# Mutating a minibinder against Cmr5

An arginine near the end of the target chain marks this binding site, offering a positive charge at the tip of a long, partly hydrophobic side chain. The target is Cmr5 from Campylobacterota, a protein associated with type III-B CRISPR systems.

Target sequence: MSKSLEYYLPKAMDAIEQLKISNEKGEVPKQFNGYISSFGASLRQAGLLATVLVYRNENANAEESREKVVLAIEKMLGESIVVNNAVAKTMRNKVEQAAIALKLALRSYKLV

Starting binder, 77 residues: DDHMEELIEILFKMVDNPEITKKKLYRYLRFAGNLFRQIVAQFKSSGDDDSDEYKELLEMVFELFIKIIEKLRKFSQ

This is the structural model for those sequences.
Amino acid sequence: MSKSLEYYLPKAMDAIEQLKISNEKGEVPKQFNGYISSFGASLRQAGLLATVLVYRNENANAEESREKVVLAIEKMLGESIVVNNAVAKTMRNKVEQAAIALKLALRSYKLV
Amino acid sequence: DDHMEELIEILFKMVDNPEITKKKLYRYLRFAGNLFRQIVAQFKSSGDDDSDEYKELLEMVFELFIKIIEKLRKFSQ
Repeated sequence: MSKSLEYYLPKAMDAIEQLKISNEKGEVPKQFNGYISSFGASLRQAGLLATVLVYRNENANAEESREKVVLAIEKMLGESIVVNNAVAKTMRNKVEQAAIALKLALRSYKLV
Repeated sequence: DDHMEELIEILFKMVDNPEITKKKLYRYLRFAGNLFRQIVAQFKSSGDDDSDEYKELLEMVFELFIKIIEKLRKFSQ
């Protein structure tokens, strides 16, 4: 059993509920699952800073906004990913581990 | 999927938490139901009715389901 997943998985589920990514029936928009997968791909291709900035520039009022991926990960980590337009050297691994746990947590939700 | 067993094992640990709330138990009950349906659907689509892996996953989710219900019953006493 992965220690990283054991640590982050409950935090992922709490973030999904607290940010109202899931509705009261425990359902999550299927687009959110895709946003997490694209986030991971963008980390590998464009890097962490660029990915977060692109995801934060989405219209935050949209129900399926990409910004909620960043917000969920920040809530799971208990800290902001980007500070003064920069990311700390150790942040990449934390974000990757949190994103993996967030993707796995969605397996427990009905996607609508 | 390769991570399904690990997810179920972590859910067992989360349910075992002595400080677990009734609200979280209902959340995890929904999760067990969702996982059960997903495993059954995968089992049907693969046509592998006798797979030891799928039988083991279903049994794990069933045991998780029972554990959650037993804990919820204690909250009602």

All structures and binding outcomes here come from computation, and none has been measured.

In the starting model, binder helix 1 lays L7, I10, L11 and M14 against a largely hydrophobic surface that includes target L5, L9, M13 and L104. Helix 2 reaches target D14, E17 and S108, while binder D1 pairs with the arginine, R107. Each candidate is made from and compared with the parent, the best design so far. Mutations always refer to the binder.

## D1Y + L7Q + K24R

This candidate is predicted to diminish binding sharply. Y1 loses the salt bridge to target R107, and Q7 trades packing against target L9 and L104 for a hydrogen bond to R107. R24 adds a salt bridge to target E17, but the binder shifts and helix 1 loses further packing, which the new polar contacts apparently cannot repay.

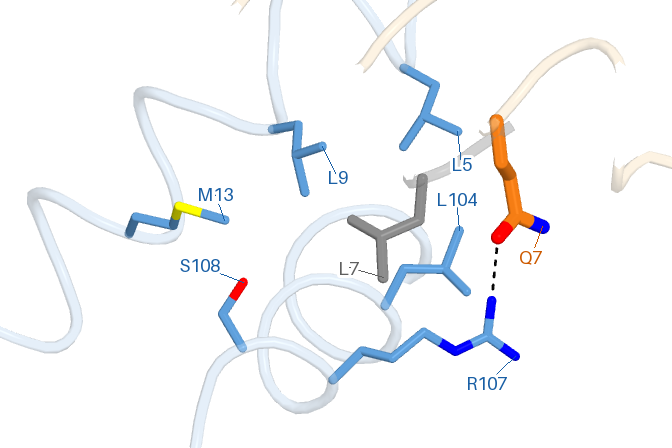
L7Q among target L9, L104 and R107, with the old side chain gray, the new one orange and target residues blue. In every panel, a dashed line is a polar contact in that particular model; the text follows the consensus of the predictions, so the two can differ.

## F31N + N34I

Together, these mutations are predicted to diminish binding greatly. In the parent, F31 rests against target M13, S108 and Y109, and N34 hydrogen-bonds to the S108 backbone. Neither replacement holds a lasting contact, and the binder adopts another pose.

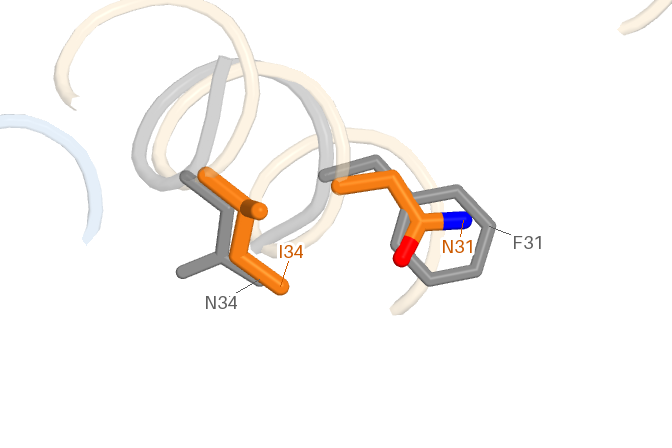
F31N + N34I, with the old binder laid onto the new pose and no target residue near enough to draw.

## L7F + K24Q + R27L

Predicted binding diminishes steeply. The mutations enlarge the leucine facing target L9 and L104 and remove the positive charges paired with target D14 and E17. The binder cannot be placed reliably, so crowding and lost charge pairing remain only plausible causes.

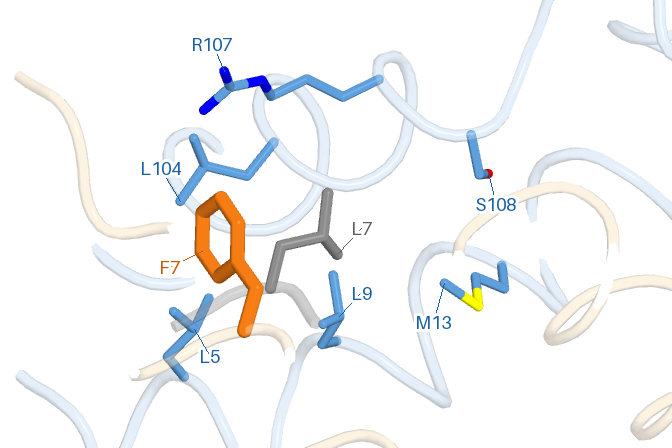
L7F beside target L9, M13 and L104.

## H3E + F65Y

This pair is predicted to boost binding, and the candidate becomes the parent. H3 only grazes target L104, whereas E3 joins binder D1 in forming a salt bridge with target R107. Binder L7 also gains packing against R107, and binder R27 against target M13. Position 65, on helix 3, stays out of the interface. The added charge pair is the likelier cause, though neither mutation is tested alone.

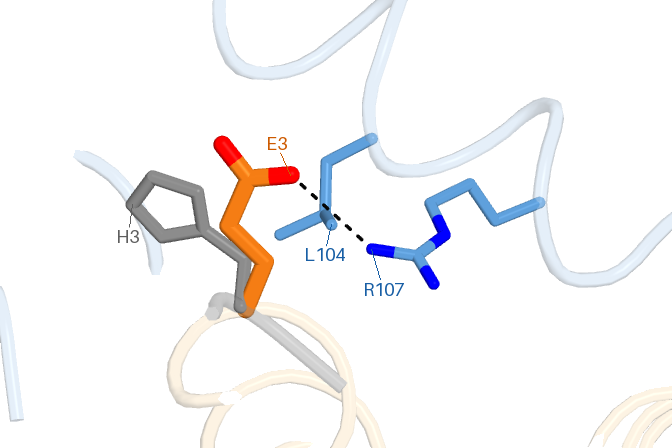
H3E with target L104 and R107.

## N34I + F43Y + L58T

These mutations are predicted to diminish binding substantially. I34 lies against target S108 and Y109, but its hydrocarbon side chain cannot keep asparagine's hydrogen bond to the S108 backbone. The packing just gained by binder L7 and R27 disappears. Positions 43 and 58 do not engage the target before or after, although they could affect the binder's fold.

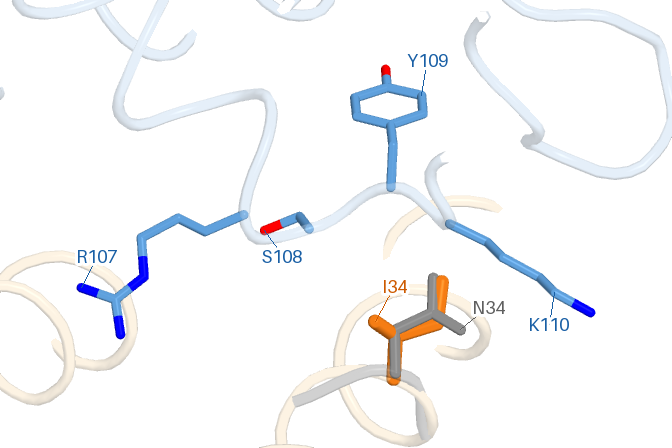
N34I alongside target R107, S108, Y109 and K110.

## D1Q + F31N

Here binding is predicted to diminish. Neutral Q1 merely brushes target R107, where aspartate made a salt bridge. N31 still touches target S108 but loses the ring's reach to M13 and Y109. Binder L11 and Y28 pick up contact with target M13, seemingly without covering the losses.

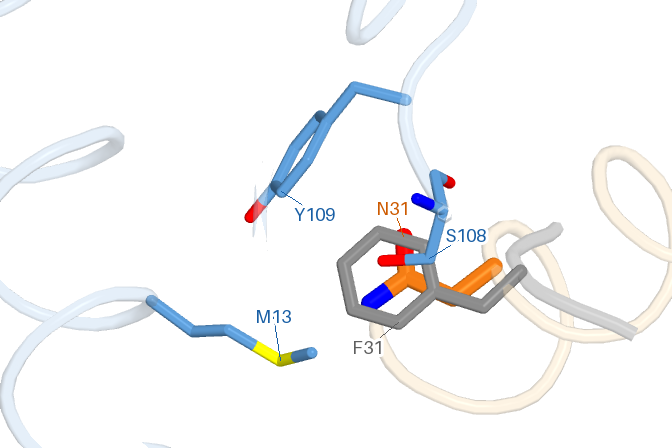
F31N near target M13, S108 and Y109.

## L7F + E9M + Y28I

The combination is predicted to diminish binding severely. In the parent, L7 sits against target L104 and R107, E9 meets target M1, and Y28 skims target M13. No dependable pose emerges for the candidate. Both candidates with L7F share this result, suggesting that the ring fits poorly, though each carries other mutations.

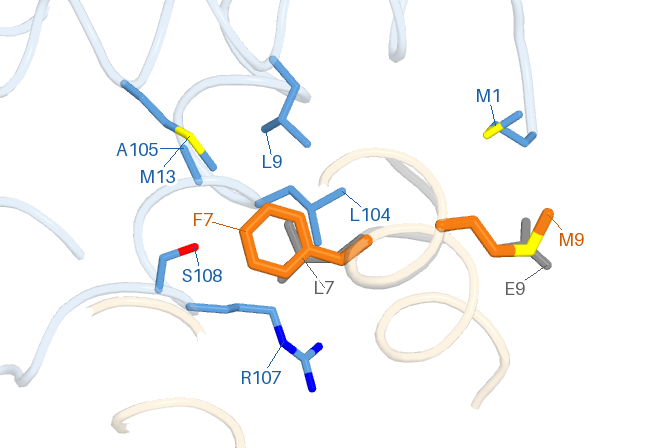
L7F + E9M with target M1, L9, L104 and R107.

## D1S + E3Q + L35M

Modelled binding diminishes markedly. S1 lets go of target R107, and Q3 settles against target L104, so the arginine is left without its acidic partners. M35, like the leucine before it, makes only glancing contact. Glutamine keeps roughly the size of glutamate without its charge, so the result is consistent with charge mattering here.

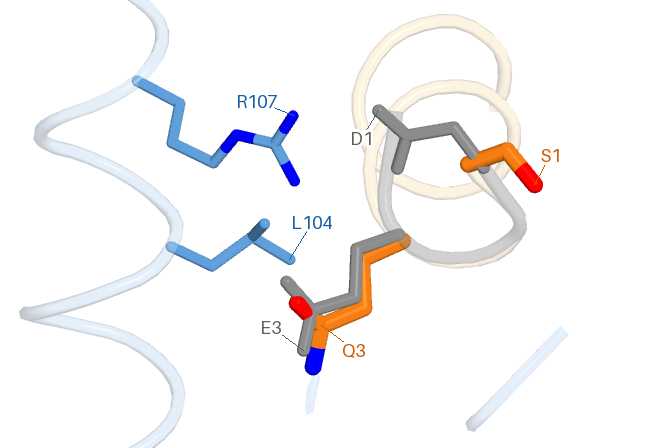
D1S + E3Q beside target L104 and R107.

## E3K + K13L + Q38D

This set is predicted to diminish binding heavily, and its pose is uncertain. E3K puts a positive charge where the parent pairs with target R107, and K13L removes the salt bridge to target E6. Q38D replaces an amide that bonds to the R107 backbone with a shorter group that normally cannot donate a hydrogen bond. Any of these could contribute.

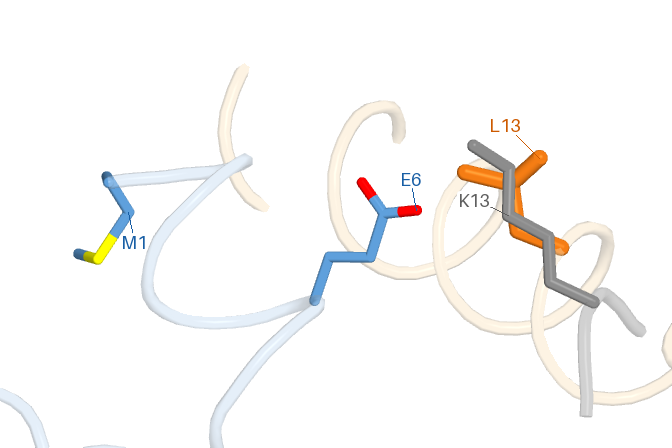
K13L next to target M1 and E6.

## I10L + F31N + R73A

The prediction is diminished binding. L10 keeps isoleucine's partners, target M1, L5, E6 and L9, and position 73 remains outside the interface. N31 again retains only target S108. That is the visible loss, but other binder residues gain packing, so the contacts do not settle the cause.

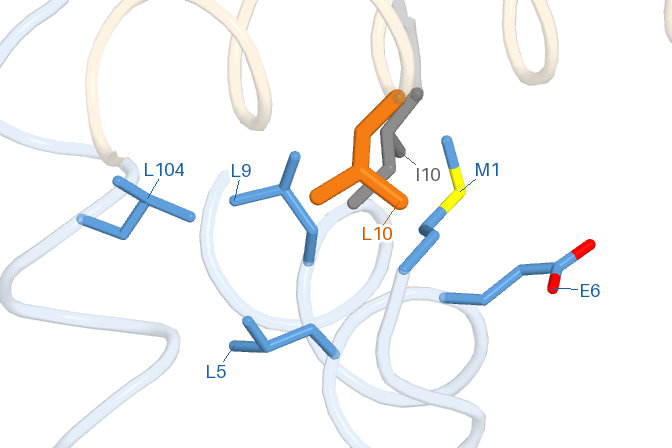
I10L among target M1, L5, E6 and L9.

## L7W + L11Q

These helix 1 mutations are predicted to diminish binding drastically. Tryptophan is much bulkier than the leucine fitted against target L104 and R107, and glutamine brings a polar group close to target M13. Both could disturb the hydrophobic face, but there is no trustworthy pose to confirm it.

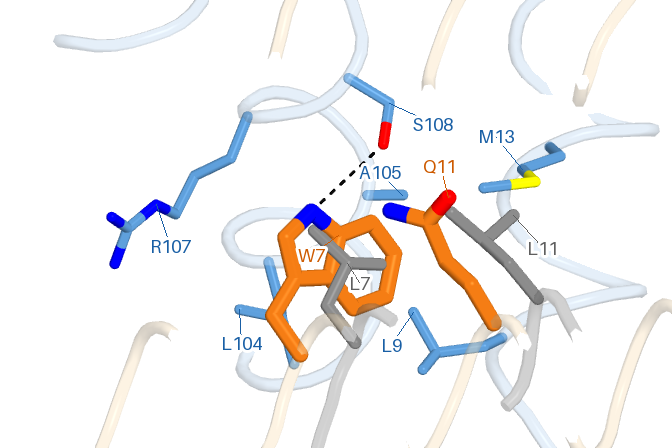
L7W + L11Q facing target L9, M13, L104 and R107.

## E9K + F31N

Binding gets a predicted boost, and both mutations pass into the new parent. K9 leans on target M1, as glutamate did. N31 gives up the ring's broad packing but now hydrogen-bonds to both the backbone and side chain of target S108. Binder L11 and Y28 cover target M13, and binder M14 reaches target L9.

The earlier F31N candidates lack these hydrogen bonds and fare worse than their parents. Asparagine's value therefore seems to depend on the accompanying mutations, and its share of this gain cannot be separated from that of E9K.

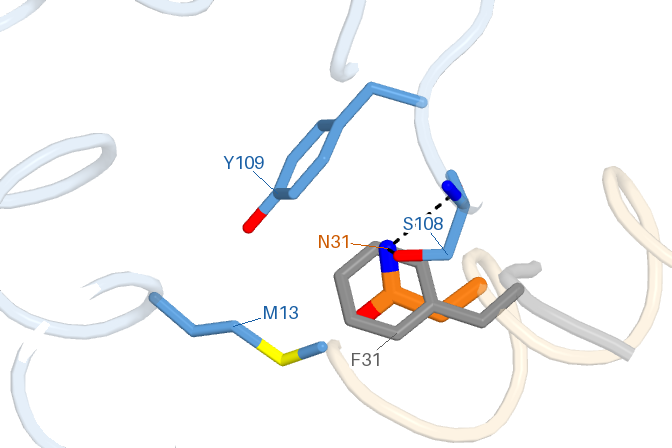
F31N with target M13, S108 and Y109.

## E6D + L35D

The two aspartates are predicted to diminish binding strongly, leaving no well-defined pose. E6D shortens a side chain that touches target M1 and bonds to the backbone of target S2. L35D puts a charge where leucine meets target S108. Lost reach and the cost of burying a charge are both reasonable explanations.

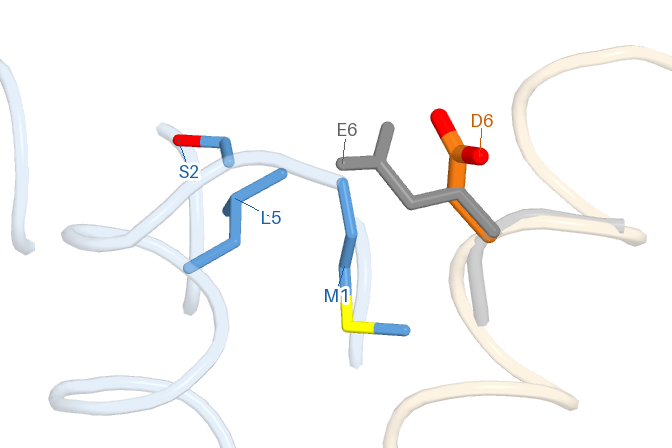
E6D near target M1, S2 and L5, with the candidate laid onto the parent's pose.

## R30I + L35I

Predicted binding is essentially unchanged, so the parent stays. I30 loses arginine's hydrogen bond to the backbone of target K25 and only skirts that loop, while I35 preserves the packing against target S108. The loop contact appears dispensable, unless the two mutations offset each other.

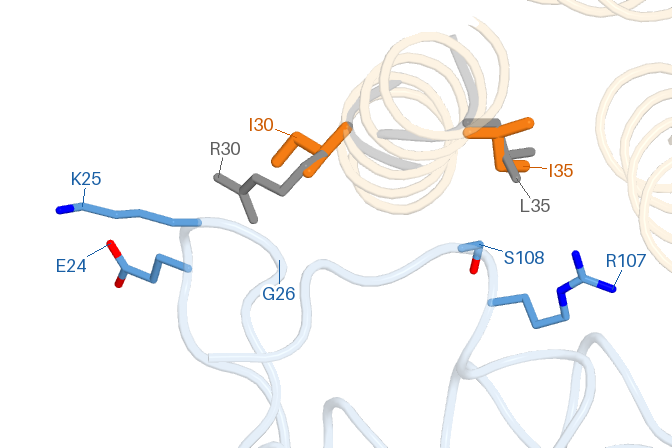
R30I + L35I with target E24, K25, G26, R107 and S108.

## E59R + I66N

This candidate is predicted to leave binding about the same and is not carried forward. Both positions lie on helix 3 and make no sustained target contact in either design, which may explain why such large chemical changes matter so little.

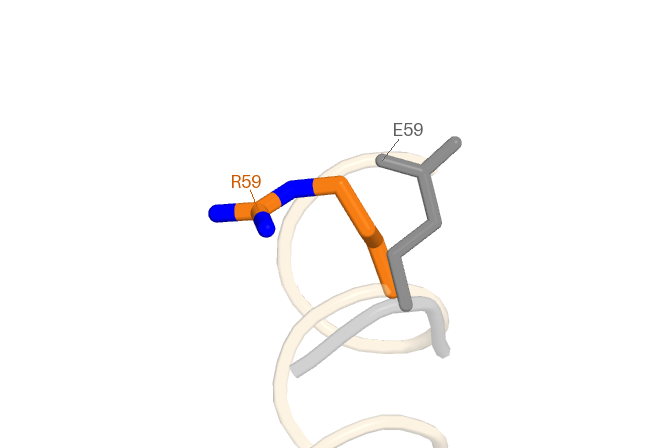
E59R, with no target residue close enough to show.

## K23H + L35I + I39T

These mutations are predicted to boost binding, and all are kept. K23 has no stable partner, whereas H23 packs against target E17 and hydrogen-bonds to it. I35 maintains contact with target S108, T39 stays off the interface, and binder N31 gains packing against target M13. Histidine offers the most direct explanation, but no candidate isolates it.

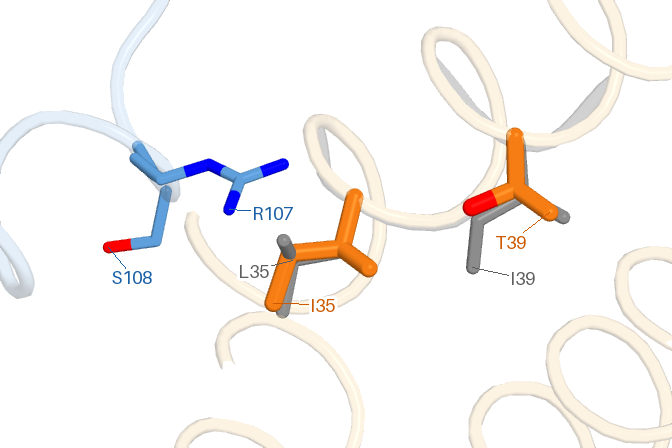
L35I + I39T shown with target R107 and S108.

## H3E + E9K + K23H + F31N + L35I + I39T + F65Y

The best design overall carries these mutations, which together are predicted to boost binding greatly over the start. Its interface is modelled with confidence.

Final sequence: DDEMEELIKILFKMVDNPEITKHKLYRYLRNAGNIFRQTVAQFKSSGDDDSDEYKELLEMVFELYIKIIEKLRKFSQ

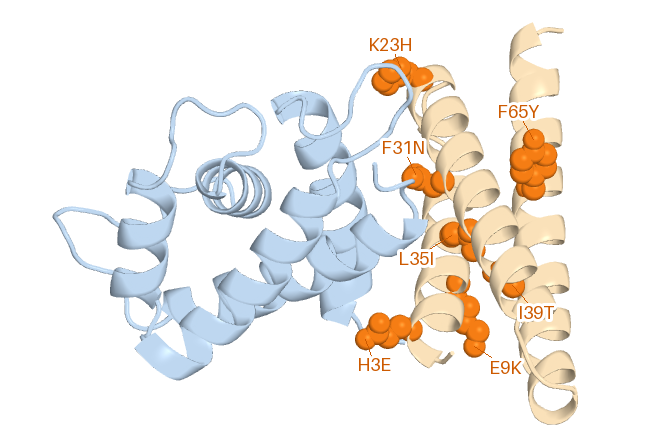
The final complex, with the target pale blue, the binder pale orange and side chains that differ from the start as orange spheres.

## What Cmr5 wants from a binder

The predictions favor acidic side chains at binder positions 1 and 3 to pair with target R107. Along helix 1, they favor the nonaromatic hydrophobic face of L7, I10, L11 and M14, flanked by a glutamate at 6 that reaches the backbone of target S2 and a lysine at 13 that pairs with target E6.

On helix 2, the preferred design meets target D14 and E17 with positive K24 and R27 and hydrogen-bonding H23. Its amides N31, N34 and Q38 bond to the target backbone at R107 and S108, although N31 is favored only in some combinations. Leucine or isoleucine suits position 35.

The predictions disfavor candidates that put an aromatic or polar residue at 7, remove the charges facing target R107, D14 and E17, replace N34 with isoleucine, or introduce aspartate at 6, 35 or 38. Because these mutations arrive in groups, each warning is an inference about its position.